# A nanobody against a DUF2493 domain-containing protein

The starting design was a 118-residue nanobody (VHH) directed at a DUF2493 domain-containing protein from Pseudomonadota.

Target sequence: MRLLICAGRHYADSGHCRRVLDAFQRAHPVRVLIHGGNRHLGGEIEEWAREQGIDLVRYPPNWQRHGKSAERLRNHFMLRDSRPDVVIALPGGEDTEELLAQARAAGLQTLSLATPNTTHPL

Starting nanobody: EVQLVESGGGLVQPGRSLTLSCAASGFTFSSYQMGWYRQAPGKQRELVAAIFDEIILQADSVKGRFTISRDNAKNSIYLQMNSLRPEDTALYYCARGMYYRGRDGAVWGQGTQVTVSS

Predicted complex (target, then binder):
């Protein structure tokens, strides 16, 4: 399975990120991990992949060339070039919404997290 | 022997609710990821929601409408399905995930049919 994982720029919980990746791999073996080079999590995501023997593909934005459009242009290229089977969105709000919208328009399965603070009493 | 038994399916009108249940036996329930999958006629089986400890993954197509929950004391998982739509019509499977990256770890129930129709 080719897994794309994304997160908001302020999401930095590496332990939570590892638990999400572990949970997904228990249901679906991952062969390739794709990510956009998130400043806070990029290293942790890559370390997890190396520990698991999973191939990595990174798509950093080119801020110098594209300025304010860098992330949007990276997202478009990343989805076309990497051809993920599934996209998982870690917490990110608006930071991840543009990527997820493009993924859905391309017919890709997208998965999200439910947070404990949004659950109602049983 | 590992068993998963789904229940709670049925025929309902659009906009209504159902609760699916899955009773598990034959393994240390709390040690495994559990999940709900569905398969509509002519389509591939897809993940609806999965739960392991505090981690809940869910398909965006059911976000805000379906809630997975787990009761380790009763060896059970549940799927609360609200605001049902015709496209939710499928055979719903309870599944036990692998403990490690083993090939033979996944176990499936027989499924419970959910039909959403006027």
């Amino acid at each position: 399975m080719r897994l794309l994982i994304c997160a908001g720029r302020h999401y930095a919980d590496s332990g939570h990120c590892r638990r999400v990746l572990d949970a997904f791999q228990r249901a679906h073996p991952v062969r390739v991990l794709i990510h956009g080079g998130n400043r806070h999590l990029g290293g942790e995501i890559e370390e997890w992949a190396r520990e698991q023997g999973i191939d990595l593909v990174r798509y950093p934005p080119n801020w110098q060339r594209h300025g304010k459009s860098a992330e949007r242009l990276r997202n478009h290229f990343m989805l076309r070039d990497s051809r993920p089977d599934v996209v998982i969105a870690l917490p990110g709000g608006e930071d991840t919404e543009e990527l997820l919208a493009q993924a859905r328009a391309a017919g890709l399965q997208t998965l999200s997290l439910a947070t404990p603070n949004t659950t109602h009493p049983l | 022997e590992v068993q998963l038994v789904e229940s709670g399916g049925g025929l309902v009108q659009p906009g209504r609710s159902l609760t699916l249940s899955c009773a598990a036996s034959g393994f240390t329930f709390s040690s495994y990821q559990m999940g709900w999958y569905r398969q509509a006629p002519g389509k591939q089986r897809e993940l609806v929601a999965a739960i392991f400890d505090e981690i809940i993954l869910q398909a965006d197509s059911v976000k805000g409408r379906f809630t997975i929950s787990r009761d380790n004391a009763k060896n059970s998982i549940y799927l609360q399905m609200n605001s049902l739509r015709p496209e939710d019509t499928a055979l719903y499977y309870c599944a036990r995930g692998m403990y490690y990256r083993g090939r033979d770890g996944a176990v499936w129930g027989q499924g419970t049919q959910v039909t959403v129709s006027s």

All structures and binding effects described here were computed rather than measured. Residues are numbered sequentially along each chain, without an antibody numbering scheme.

The nanobody's CDR2 lay alongside a target strand, where binder residues I56, Q58 and D60 formed backbone hydrogen bonds with target A114, S112 and T110, respectively. Residues from all three CDRs met the target helix that includes R19, A23 and R26. From the framework, Y37 hydrogen-bonded to target H28, and L47 rested against target L111. Each variant was made from the running best and compared with it.

## L57->Y

Binder L57, in CDR2, nestled against target F24, I88 and L113. With tyrosine there, the nanobody was predicted to bind far more weakly. The variant could not be placed reliably on the target, possibly because this hydrophobic patch had no room for a larger ring with a polar hydroxyl.

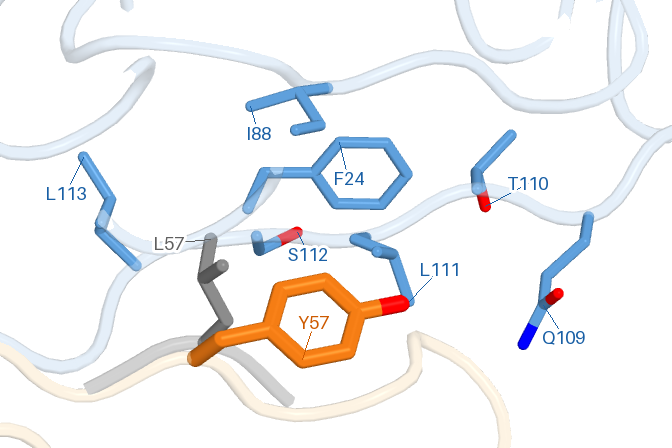
L57->Y is laid onto the earlier pose near target F24, I88 and L113, with the old side chain gray, the new one orange and target residues blue. Each close-up shows one of several predicted models, with close polar atoms joined by dashes; the text follows the consensus of the predictions, so the two can differ.

## R101->G

In CDR3, R101 had no lasting contact with the target. Its replacement by glycine was predicted to impair binding. Glycine found no partner either, so the contacts did not explain the result, although added loop flexibility may have contributed.

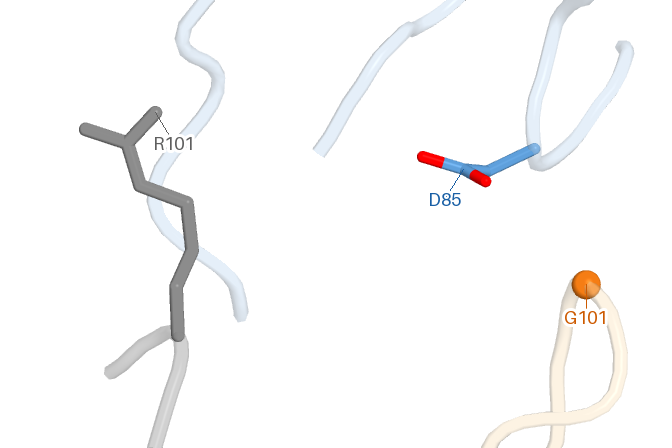
R101->G is shown near target D85, with the old binder laid onto the new pose.

## A59->I + M98->Q

Binder A59 grazed target Q109, T110 and L111, while binder M98 lay against target P29 and shared a backbone hydrogen bond with target R26. The double variant was expected to be a weaker binder. Isoleucine pressed against Q109 and L111, and glutamine kept the contacts of methionine. Added contact thus brought no net benefit, and neither mutation could be blamed alone.

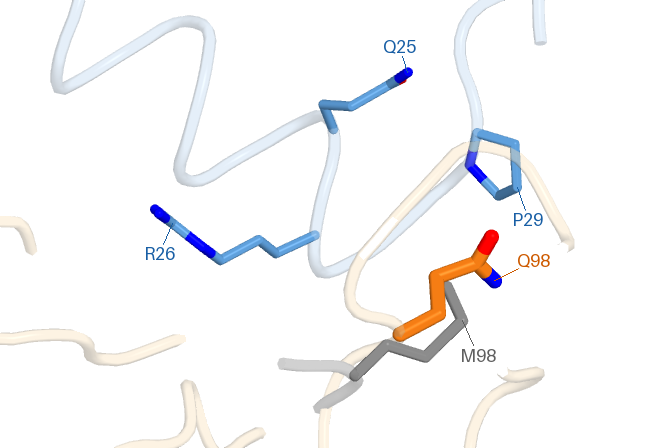
M98->Q is shown with target Q25, R26 and P29.

## E54->Q

Binder E54, in CDR2, formed a salt bridge with target R19. Changing it to glutamine, similar in size but neutral, was predicted to impair binding. Q54 held no stable contact. Elsewhere, binder Y99 gained a backbone hydrogen bond to target H28, and binder D60 lost a hydrogen bond to target T110. The likeliest cost was giving up the charge pair with no replacement contact at R19.

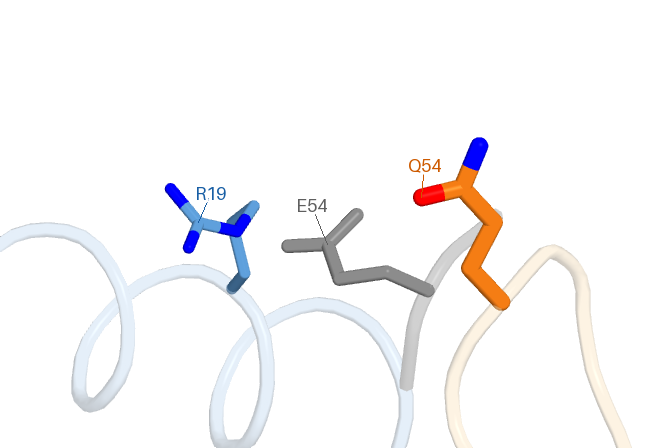
E54->Q is shown beside target R19.

## E54->Y

Tyrosine next replaced the same glutamate, the partner of target R19. Predicted binding stayed about the same, and the mutation was not kept. The pose shifted, and Y54 lay against target R19 and H120. Aromatic rings can stack with arginine and histidine, so this packing may have made up for the salt bridge.

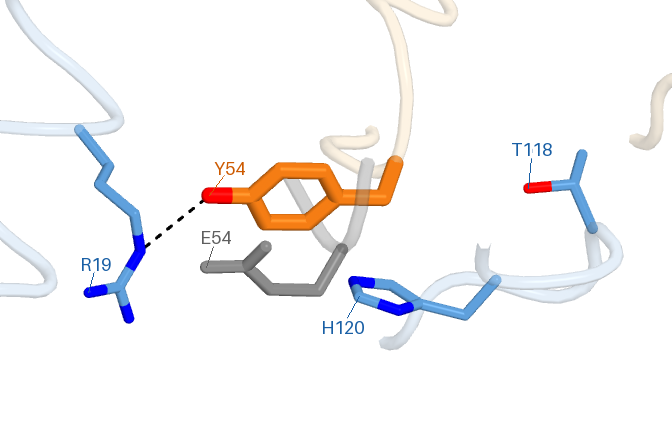
E54->Y is shown with target R19, T118 and H120.

## Q58->S

Binder Q58 was paired with target S112 through the main chain. The serine variant was predicted to bind more weakly. The backbone hydrogen bond survived, which suggested that the longer side chain mattered in itself, perhaps by covering the strand pairing or supporting its shape.

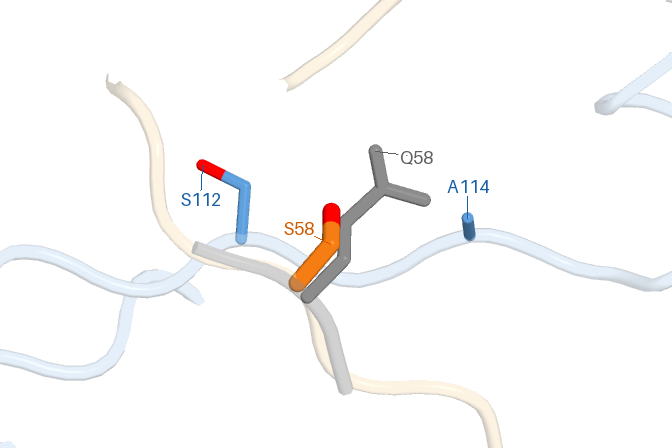
Q58->S is shown alongside target S112 and A114.

## E54->R + R101->G

This variant reversed the charge facing target R19 and removed the side chain of binder R101, which had no regular partner. Together the mutations were predicted to impair binding. R54 only brushed target P116, the salt bridge was gone, and G101 remained unengaged. Repulsion from R19 was plausible, but the glycine mutation had been unfavorable alone, leaving the share of each uncertain.

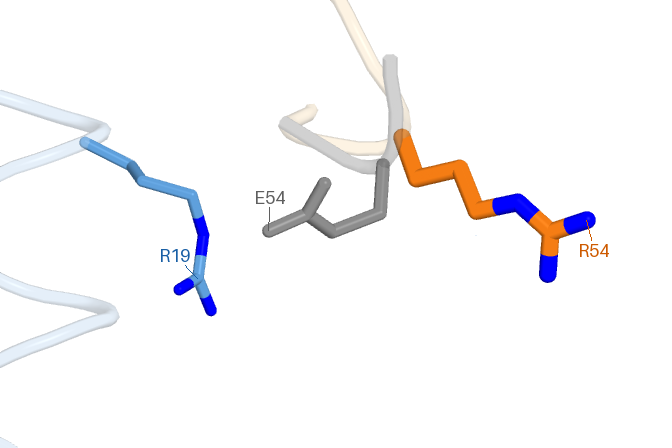
E54->R is shown with target R19.

## I55->T

Binder I55 leaned on R19, V20 and A23 of the target helix. With threonine in its place, the design was expected to be a weaker binder. No dependable pose emerged. Threonine keeps the branching of isoleucine but is smaller and polar, probably a poorer match for this largely nonpolar surface.

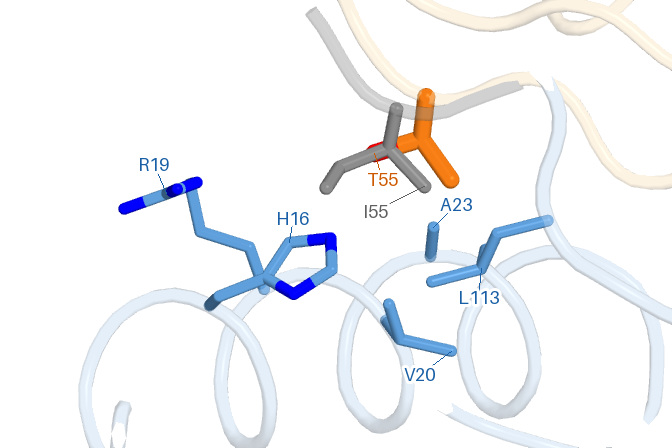
I55->T is shown among target H16, R19, V20, A23 and L113.

## M98->A + Y100->D

In CDR3, M98 touched target P29 and bonded to the backbone of target R26, whereas Y100 had no persistent contact. The pair of mutations was predicted to improve binding, and this variant became the running best. A98 kept the backbone bond but lost the packing against P29, and D100 did not engage the target. The contacts offered no explanation, and this variant alone could not separate the two effects.

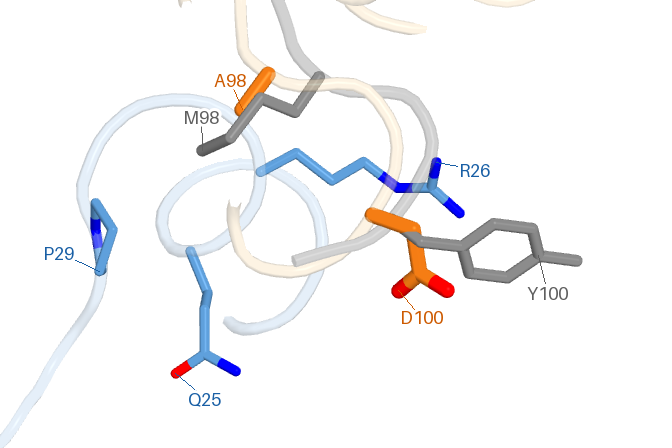
M98->A + Y100->D is shown with target Q25, R26 and P29.

## A98->M

Binder A98 held only its backbone hydrogen bond to target R26. With methionine restored, the nanobody was predicted to bind more tightly and became the running best. M98 again reached target P29, whose nonpolar ring likely suited a long hydrophobic side chain.

The design now differed from the start only by Y100->D, which identified that mutation as favorable. The aspartate may have acted through loop conformation or overall charge.

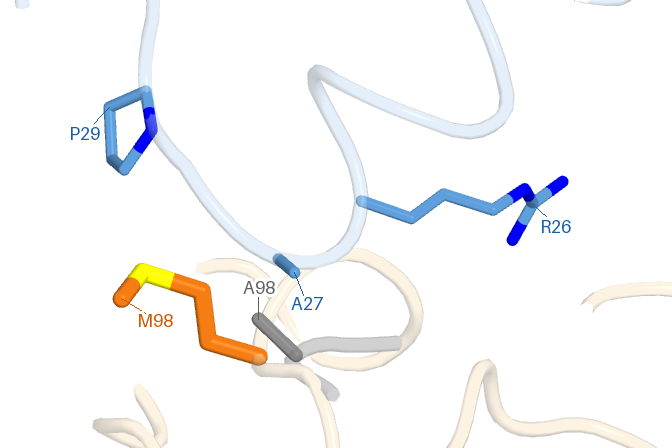
A98->M is shown near target R26, A27 and P29.

## Q58->N

In the running best, Q58 rested against target A114 as well as pairing with the backbone of target S112. Shortening it to asparagine was predicted to impair binding. The backbone bond remained, but the A114 contact disappeared. Taken with the serine variant, this suggested that the position needed the reach of glutamine and that an amide alone was insufficient.

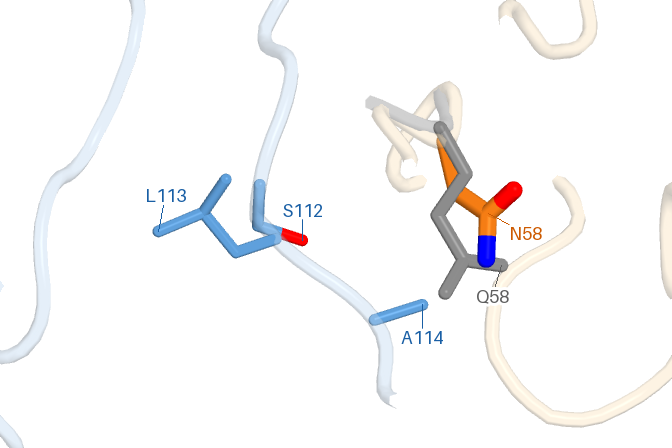
Q58->N is shown alongside target S112, L113 and A114.

## Y99->Q

Binder Y99 made only glancing contact with target R26. The glutamine variant was expected to be a stronger binder and was carried forward.

Q99 had no consistent partner, but other contacts rearranged. Binder Q33 and L57 gained packing against target A23, while binder I55 drew away from target V20 and A23. Binder Y37 moved its hydrogen bond from target H28 to the backbone of target A27. The benefit may therefore have been indirect, arising from how the nanobody sat on the helix.

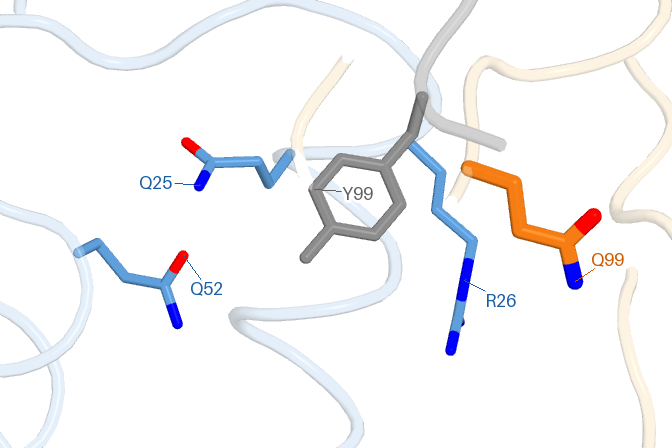
Y99->Q is shown with target Q25, R26 and Q52.

## I56->M

Binder I56 shared a backbone hydrogen bond with target A114 and lay against both A114 and P116. Methionine here was predicted to impair binding. It kept those contacts and added target T115, while the rearrangements that had accompanied Y99->Q were reversed. The β-branched isoleucine may have held the extended backbone more firmly than flexible methionine could.

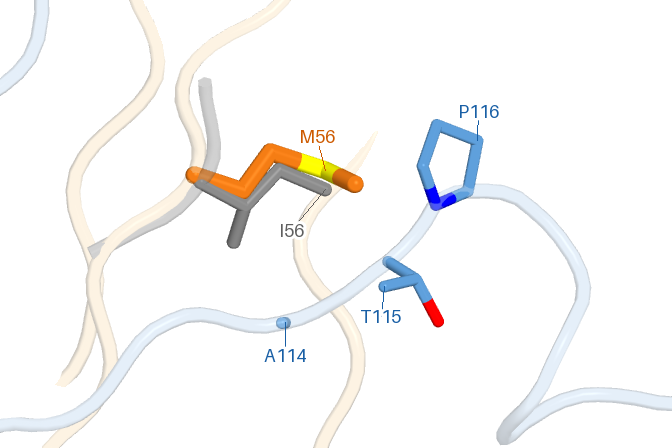
I56->M is shown beside target A114, T115 and P116.

## I55->Y

At this stage, binder I55 rested on target R19 alone. The tyrosine variant was expected to be a much weaker binder. Its ring met target H16 and L113, and the pose shifted. Binder Q33 and F52 lost their packing against target R26, and binder Y37 lost its bond to target A27. The bulky ring probably pushed the nanobody out of register with the helix.

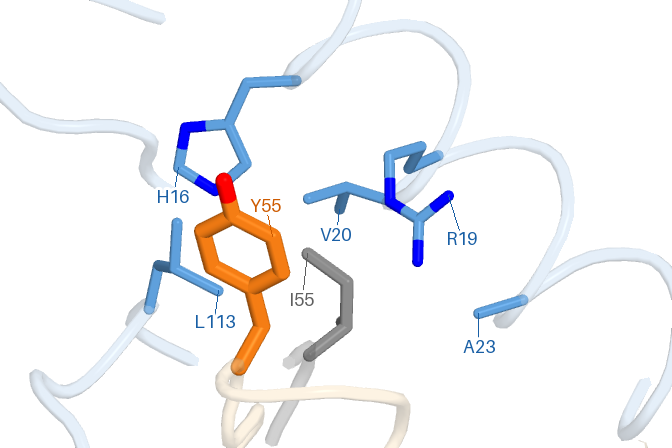
I55->Y is shown among target H16, R19, V20, A23 and L113.

## F52->Y

The ring of binder F52 lay against target R26. Adding a hydroxyl left predicted binding essentially unchanged, and phenylalanine was retained. Tyrosine made the same contact, suggesting that the aromatic ring common to both did the work.

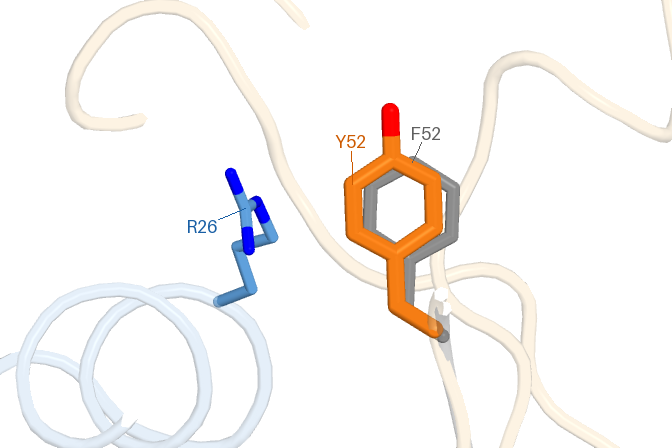
F52->Y is shown with target R26.

## Q33->L

Binder Q33, in CDR1, hydrogen-bonded to the backbone of target A23 and contacted both A23 and R26. Leucine was predicted to improve binding, and the variant became the running best.

L33 gave up the hydrogen bond but covered target A23, R26 and A27. Binder Y37 switched back from target A27 to H28, binder F52 gained target A23 as binder L57 lost it, and binder I55 regained target V20. The alanines and the aliphatic stem of the arginine formed a mostly nonpolar surface, which likely suited leucine better than an amide that is costly to strip of water.

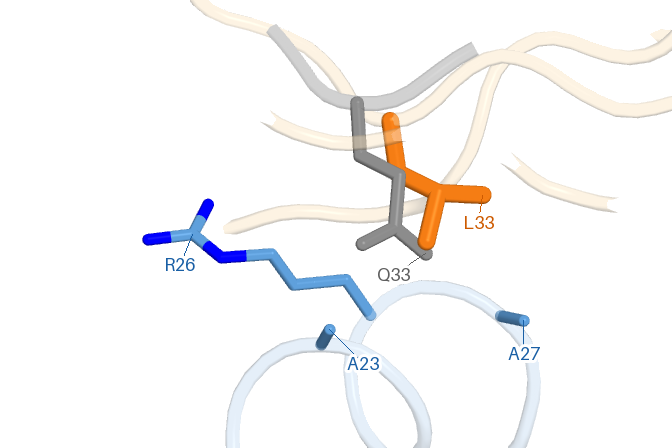
Q33->L is shown with target A23, R26 and A27.

## S31->N

Binder S31, also in CDR1, only skimmed target R26. The asparagine variant was predicted to bind about as tightly and was not adopted. N31 made an equally faint contact, as might be expected at the rim of an interface.

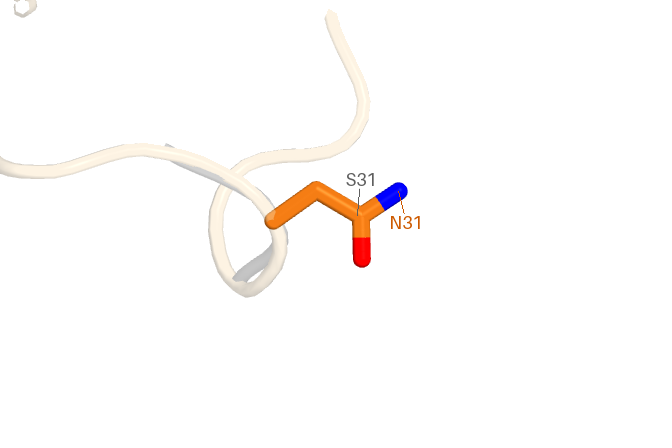
S31->N is shown with no target residue near enough to be drawn.

## R101->L

In the running best, binder R101 hydrogen-bonded to the backbone of target Q52. Leucine had no clear effect on predicted binding, so arginine stayed. L101 made no sustained contact, implying that the bond contributed little. The earlier glycine result may have reflected flexibility more than lost charge, although the two mutations were tested in different backgrounds.

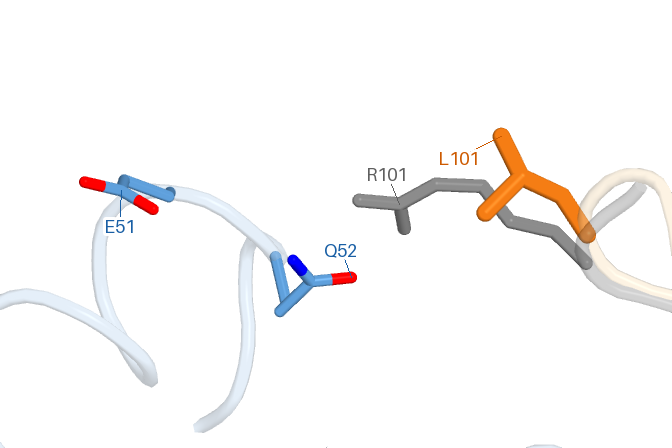
R101->L is shown near target E51 and Q52.

## L57->H

Binder L57 still occupied the patch formed by target F24, I88 and L113. Histidine there was predicted to impair binding severely. As with tyrosine, the model gave no trustworthy pose. Both results suggested that this patch accommodated a rigid ring bearing polar atoms much less readily than leucine.

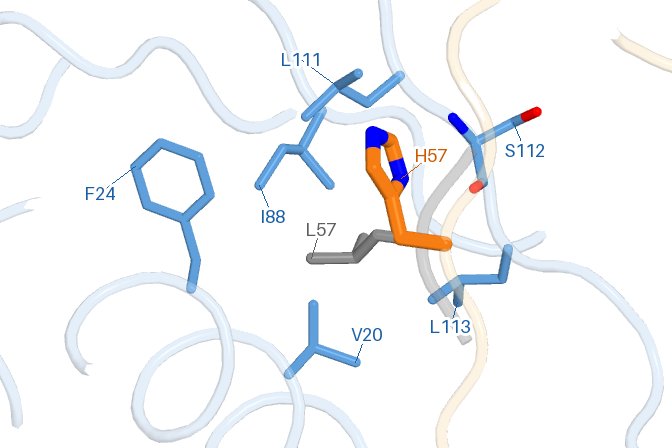
L57->H is laid onto the earlier pose near target V20, F24, I88 and L113.

## The resulting design

The best design overall carried Q33->L + Y99->Q + Y100->D. It was predicted to bind far more tightly than the start, and its interface was modelled with confidence.

Final nanobody: EVQLVESGGGLVQPGRSLTLSCAASGFTFSSYLMGWYRQAPGKQRELVAAIFDEIILQADSVKGRFTISRDNAKNSIYLQMNSLRPEDTALYYCARGMQDRGRDGAVWGQGTQVTVSS

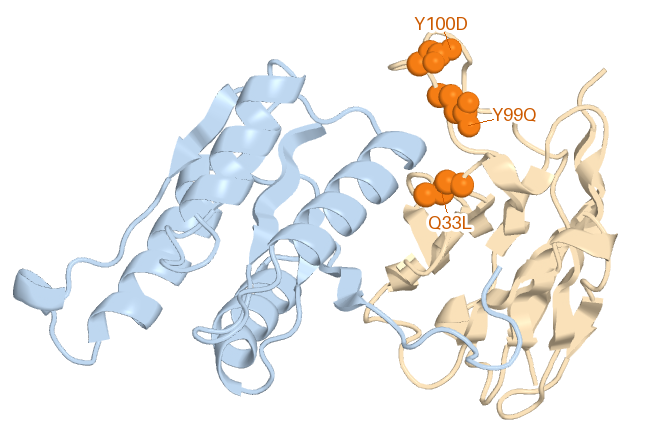
The final complex is shown with the target pale blue, the binder pale orange and the side chains from Q33->L + Y99->Q + Y100->D as orange spheres.

## What this target wants from a binder

The predictions favored a binder whose CDR2 paired with the target backbone from T110 to A114. Along that stretch, the binder did best with β-branched I56, the longer side chain of Q58, and aliphatic L57 against target F24, I88 and L113. Binder D60 added a salt bridge to target R104, though neither it nor the framework contacts Y37 and L47 were varied.

Along the target helix and the adjoining P29, the favored binder residues were hydrophobic: leucine at 33, an aromatic ring at 52, isoleucine at 55 and methionine at 98. Binder position 54 appeared to need contact with target R19, through either glutamate or tyrosine. In CDR3, Q99 and D100 were preferred to tyrosines despite lacking stable target contacts.

The predictions argued most strongly against polar rings at binder position 57 and a bulky ring at 55. They also disfavored threonine at 55, glutamine at 54, methionine at 56, shorter side chains at 58 and glycine at 101.